Tuning a minibinder against an SMI1/KNR4 family protein

The target is an SMI1/KNR4 family protein from Bacteroidota, possibly a single domain of it. Its binding site is mostly helical and mixes hydrophobic side chains with polar and charged ones.

Target sequence: MKSKKQPEDFYEVEITPEYLKVCHPFNPDEQIAWQEIEEIKLVNTDEGPFLPDVWMLLSGNGKACLIPQGSKGWNNVYEIVSKYEGFNFENVIKSALCTDNQIFDVWRKQ

Starting minibinder, 65 residues: SFKYLQQVGNSFIEYQRRLARETGDEELARTYESLATSLEKYVNGGSAAGMKKMLRELLAVLEAN

Co-folded model of the target and the binder:
């Protein structure tokens, strides 16, 4: 099949020292300050081969950012948050191995 | 995807080697270093299937401790 842009290719992530912002043409912009993030979760979905199957959910203070694995910004955000104290590498590995719909808690602000 | 498994593997290798440096328990340090070394081999040249197998073995060791 000829290559086309994947759904995750439409996500743009802006990272500044103060905040994380996620933009997508069909969704409202999502923004959260780094200090407002209280929980980070990985959301695995089983929605077929043409939809993202793992999402990072960063939430707190009534705000949330949702970033699909494979998007341009995923790697940069992951590198930042995976260095947080208490980051749960076991649950990340479980997410990476999982083929079902499931949510994995990977970090919670103390 | 294999790139996701690689990112997860690389960040975990870094973490395991930090734990090995910080622990005073030689047996735990050797366990952490052995797992990191094995995973590094698969991350740098392995397949997605081989990487998944090694990550499953890693989880089994982590859950036993």
């Amino acid at each position: 099949m000829k290559s086309k842009k994947q759904p995750e290719d439409f996500y743009e992530v802006e990272i500044t020292p103060e905040y994380l912002k996620v933009c997508h043409p069909f969704n409202p912009d999502e923004q959260i300050a780094w200090q407002e993030i209280e929980e980070i979760k990985l959301v695995n979905t089983d929605e077929g081969p043409f939809l993202p199957d793992v999402w990072m959910l960063l939430s707190g203070n009534g705000k949330a950012c949702l970033i699909p694995q494979g998007s341009k910004g995923w790697n940069n955000v992951y590198e930042i948050v995976s260095k947080y104290e208490g980051f749960n590498f076991e649950n990340v590995i479980k997410s990476a191995l999982c083929t079902d719909n499931q949510i994995f808690d990977v970090w919670r602000k103390q | 995807s294999f790139k996701y498994l690689q990112q997860v593997g690389n960040s975990f290798i870094e973490y395991q080697r930090r734990l090995a440096r910080e622990t005073g328990d030689e047996e735990l340090a050797r366990t952490y270093e052995s797992l990191a070394t094995s995973l590094e081999k698969y991350v740098n040249g392995g397949s997605a299937a081989g990487m998944k197998k090694m990550l499953r073995e890693l989880l089994a060791v982590l859950e036993a401790n």

All structures here are computed, and every verdict on binding comes from a prediction about the interface rather than a measurement.

Helix 1 of the starting binder sets Y4 against target V54, Q69, W74 and A96, V8 against target V92, I93 and A96, and both F12 and Y15 against target F89. Helix 3 lays leucines along target E90, I93, K94 and L97. Each step makes one mutation in the best binder so far, called the reference, and is compared with it.

In step 1, the Y15H variant is predicted to bind the target better. Both rings rest on target F89 from helix 1, so the smaller, more polar histidine may simply fit that spot better. Binder Y4 and L5 actually lose contacts, which leaves the gain largely unexplained. Y15H enters the reference.

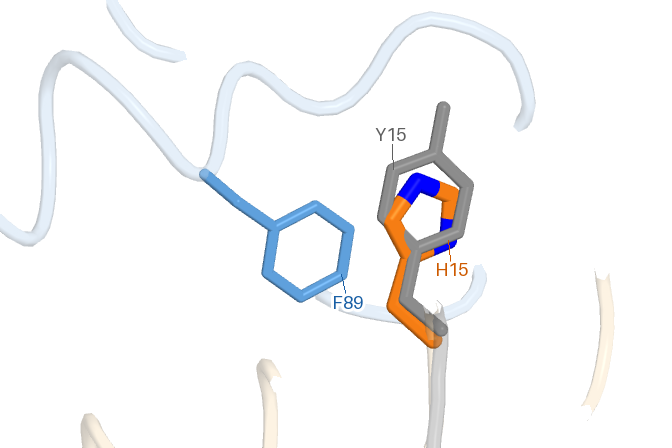
Y15H beside target F89, with the old side chain in gray, the new one in orange and the target's residues in blue. In every panel, a dashed line is a polar contact in that particular model; the text goes by what most predictions agree on, which may be fewer bonds.

In step 2, the Y4F variant is expected to keep the affinity of the reference. Phenylalanine retains the contacts with target Q69, W74 and A96 and adds target V54, suggesting that the ring matters more than its hydroxyl. A tie does not change the reference, so Y4 stays.

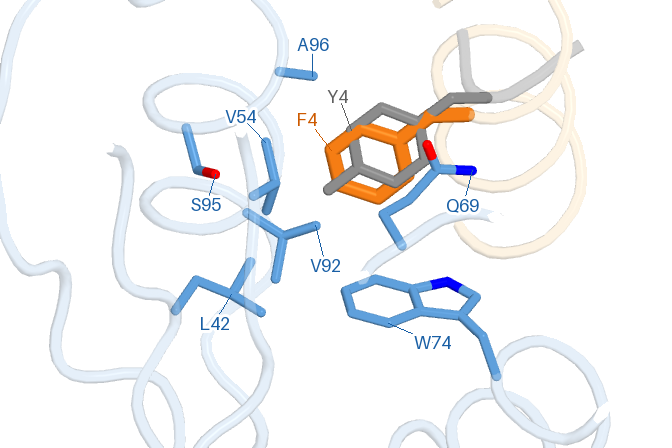
Y4F among target V54, Q69, W74, S95 and A96.

Step 3 tries E63D, and modelled binding holds steady. On helix 3, the shorter acid gives up the salt bridge to target K94 while remaining near the negative charge of target E90. The bridge seems to be worth little. E63 stays.

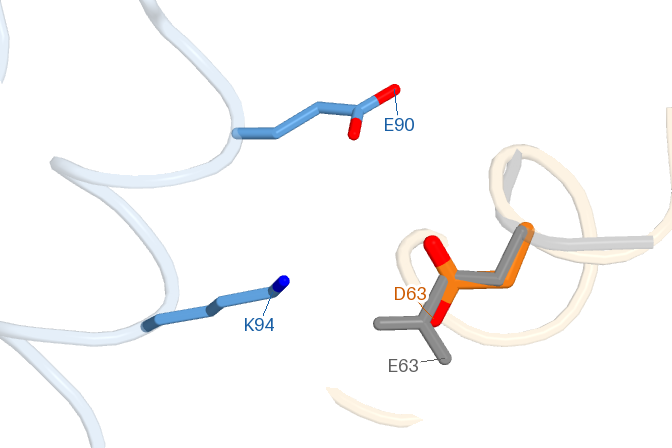
E63D with target E90 and K94.

In step 4, Q7S is predicted to weaken binding. Glutamine reaches from helix 1 to hydrogen bond with target W74 and N75 and lie against target Y78, whereas serine only grazes the first two. Lost reach probably accounts for the drop, and Q7 is retained.

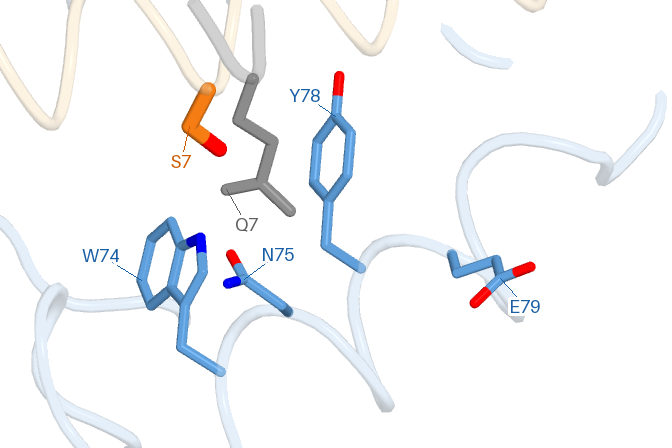
Q7S with target W74, N75, Y78 and E79.

Applied in step 5, N10R is predicted to be neutral for binding. Neither asparagine nor arginine makes a lasting contact from this helix 1 position, so the added charge appears to find no partner on the target. The reference is unchanged.

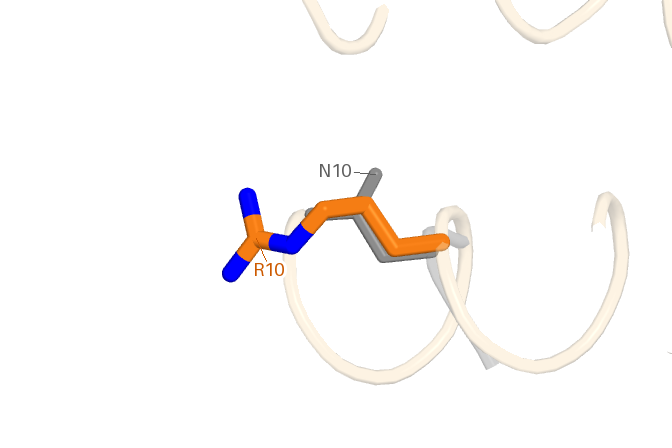
N10R, with no target residue near enough to draw.

Step 6, F12D, gives no change in computed affinity. In the reference, this helix 1 phenylalanine lies against target F89 and I93; aspartate keeps only I93, while binder Y4 gains contacts. A charge is usually costly beside hydrophobic residues, so the tie may mean that the ring contributes little, or that shifts elsewhere compensate. The mutation is not kept.

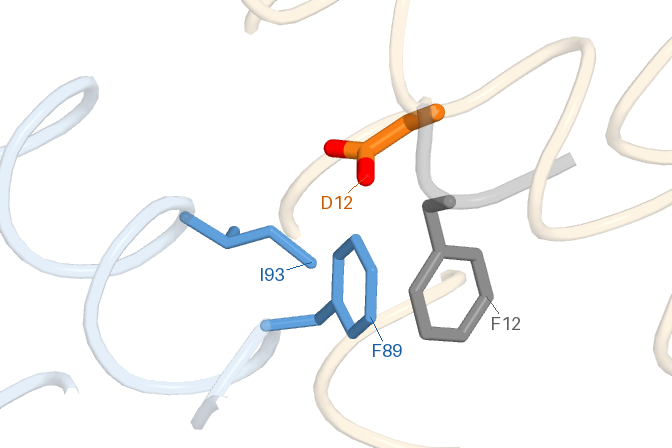
F12D with target F89 and I93.

In step 7, the F12I variant is predicted to bind the target far better. Isoleucine touches the same target residues as phenylalanine, F89 and I93. Plausibly its compact, branched shape seats the helix better than a ring does, while supplying the hydrophobic surface that aspartate lacks. Contacts along the helix shift too: binder Y4 regains target V54 and a hydrogen bond to target S95, binder V8 trades target I93 for A96, and binder Q7 leaves target Y78. F12I is carried forward.

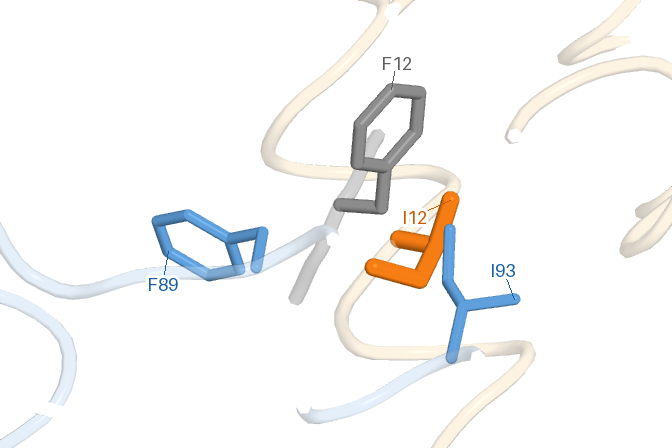
F12I with target F89 and I93.

In step 8, the L58S variant is expected to gain affinity. This helix 3 leucine has no persistent contact with the target in the current reference, and serine only brushes target I93. The contacts do not explain the gain, though less bulk might let the helices settle differently. The reference becomes F12I/Y15H/L58S.

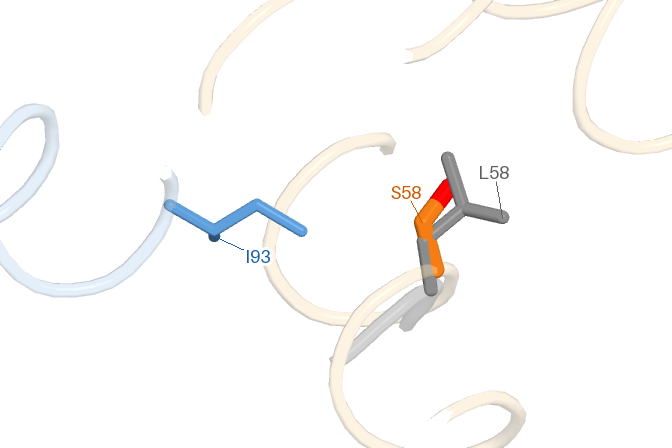
L58S with target I93.

Step 9 tries S1Y, and modelled binding drops sharply. At the binder's N terminus, serine lightly touches target D53 and Q69, while tyrosine instead hydrogen bonds to the backbone of target A96. A new hydrogen bond is thus no guarantee of improvement. The rigid ring may be hard to accommodate, although the contacts show no clear cause. S1 stays.

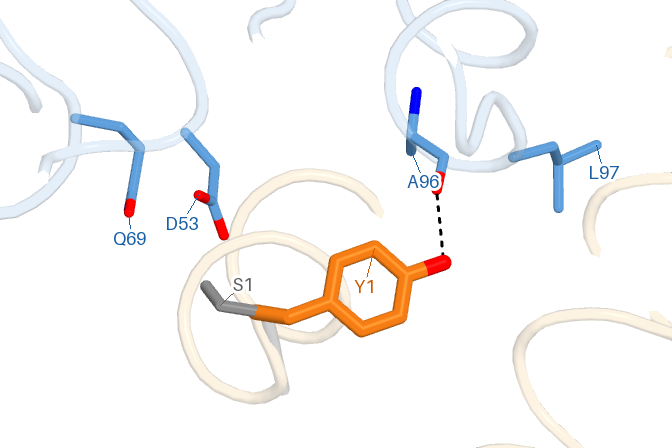
S1Y with target D53, Q69, A96 and L97.

In step 10, S1M is predicted to leave binding unchanged. Methionine turns the light touch on target D53 into a fuller contact, without benefit. Since a long, flexible side chain is tolerated, tyrosine's penalty probably involves more than length. The reference keeps serine.

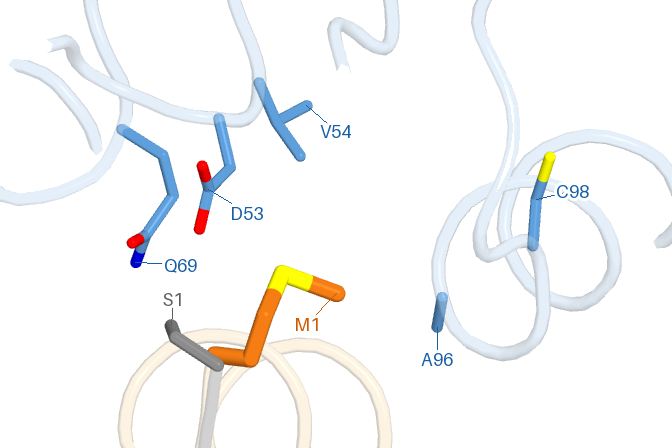
S1M with target D53, V54, Q69, A96 and C98.

Applied in step 11, E63K is predicted to neither help nor harm binding. Glutamate pairs with target K94 but sits near the like charge of target E90. Lysine escapes that repulsion, loses the bridge and meets the like charge of target K94 instead. Either charge seems to be a compromise between these neighbours, and E63 remains.

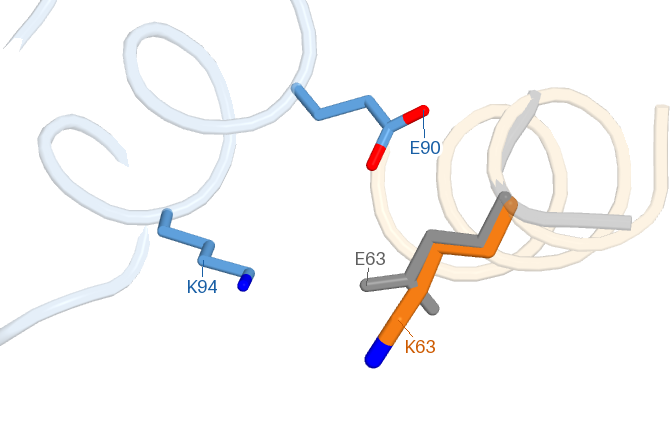
E63K with target E90 and K94.

Step 12, K3E, brings no change in predicted affinity. Early in helix 1, lysine skims target Q69 and G70, and glutamate skims only Q69. Such marginal contact may be why reversing the charge matters so little, even though binder S1 gains a hydrogen bond to target Q69. K3 stays.

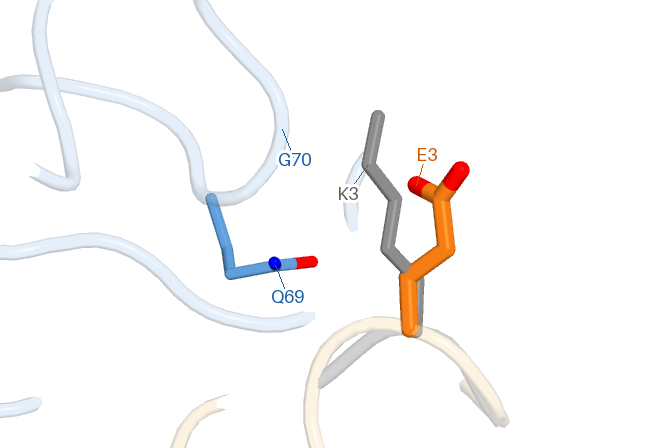
K3E with target Q69 and G70.

In step 13, the I12W variant is predicted to bind the target worse. Tryptophan still meets target F89 and I93, but binder V8 regains target I93 and binder E63 loses its bridge to target K94. These shifts suggest that the large ring changes how the binder sits, in keeping with phenylalanine also trailing isoleucine. I12 is retained.

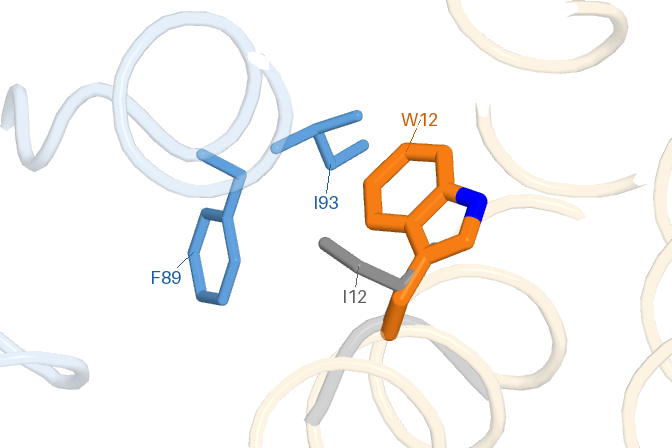
I12W with target F89 and I93.

In step 14, the R18M variant is expected to match the reference in affinity. Arginine only just reaches target F89 from helix 1, and methionine makes no stable contact. The position seems too peripheral to extend the hydrophobic patch, and R18 stays.

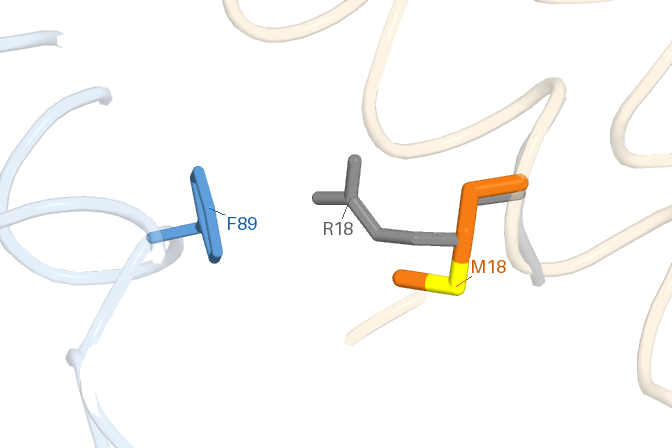
R18M with target F89.

Step 15 tries Q7S again, now on the updated reference, and modelled binding holds steady. Here glutamine already lacks its earlier hydrogen bonds and, like serine, only grazes target Q69, W74 and N75. Unlike in step 4, there is apparently little to lose: the effect of a mutation depends on the binder that carries it. Q7 remains.

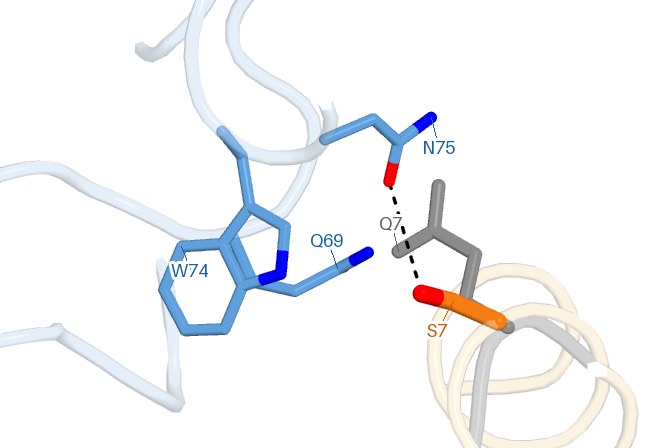
Q7S with target Q69, W74 and N75.

In step 16, Q7L is predicted to leave binding as it is. Leucine lies against target W74, N75 and Y78, a fuller contact than glutamine now makes, while binder Y4 loses its packing against target S95. The two changes may offset each other, and the mutation is not adopted.

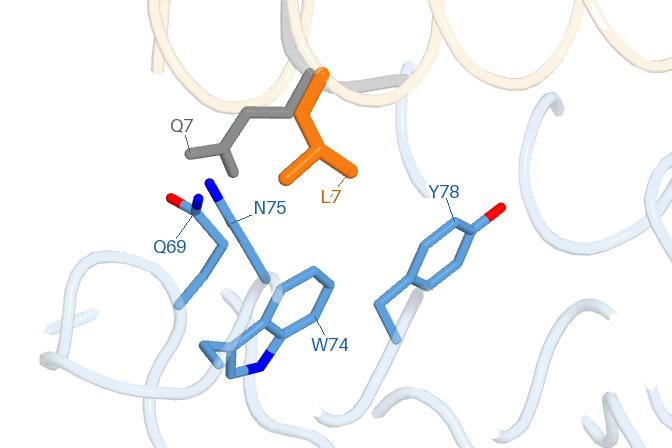
Q7L with target Q69, W74, N75 and Y78.

Applied in step 17, A60E is predicted to be neutral for binding. Neither side chain engages the target consistently from this helix 3 position, which probably explains the tolerance. Binder E63 gains a contact with target E90, to no evident effect. A60 stays.

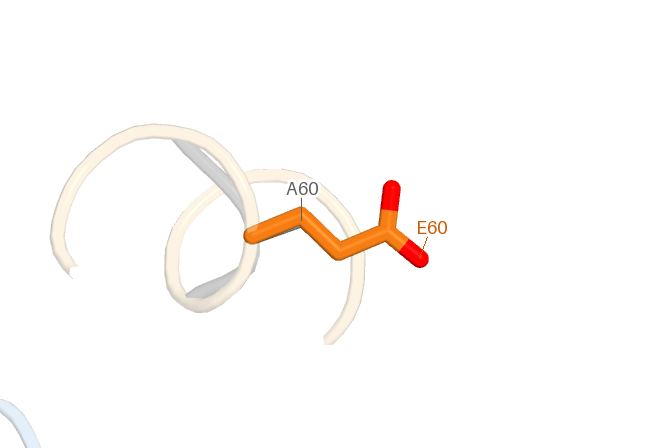
A60E, with no target residue near enough to draw.

Step 18, I12V, leaves computed affinity about the same. Valine keeps isoleucine's contact with target I93 but no longer reaches target F89. A compact hydrophobic group against target I93 therefore appears sufficient here. The reference keeps I12.

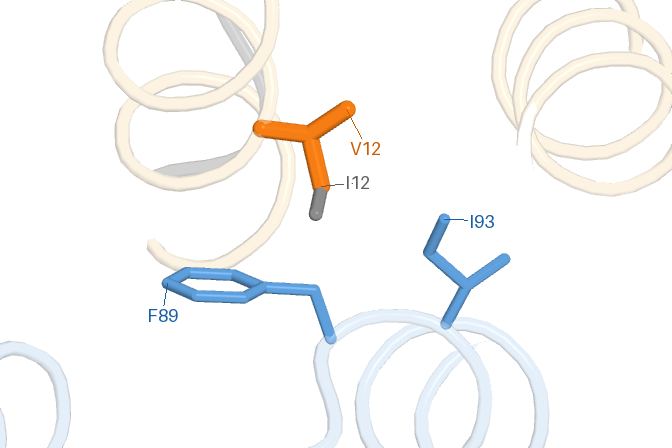
I12V with target F89 and I93.

The best design overall is F12I/Y15H/L58S. It is predicted to bind far better than the start, and its interface is modelled with confidence.

Final sequence: SFKYLQQVGNSIIEHQRRLARETGDEELARTYESLATSLEKYVNGGSAAGMKKMLRESLAVLEAN

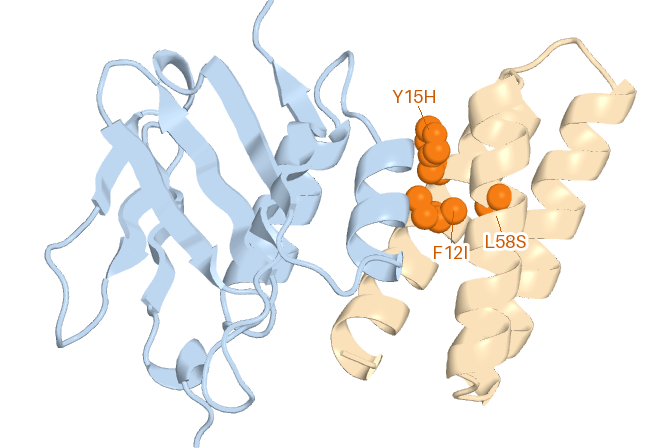
The whole final complex, with the target in pale blue, the binder in pale orange and the side chains that differ from the start as orange spheres.

The predictions favor a binder that covers the target's hydrophobic stretch from F89 to L97 with two helices. On helix 1, they favor a compact, branched hydrophobic residue at position 12, isoleucine or valine, against target I93, and histidine over tyrosine at position 15 beside target F89. Position 4 carries a ring against target V54, Q69 and A96, with tyrosine and phenylalanine ranking alike. On helix 3, serine is favored over leucine at position 58, for reasons the contacts leave open.

The rest of the modelled interface relies mostly on residues that no step varies. Binder V8 meets target V92 and A96, and binder S11 hydrogen bonds to target Y78. Binder L55, L59 and L62 together cover target E90, I93 and K94, while binder K52 and R56 lie against target L97.

The predictions disfavor large aromatic rings at binder position 12, tyrosine at position 1, and shortening Q7 while it hydrogen bonds to target W74 and N75. The charge changes tried at binder positions 3, 10, 18, 60 and 63 make little predicted difference, so side-chain fit around target F89 and I93 looks more rewarding than charge at the rim.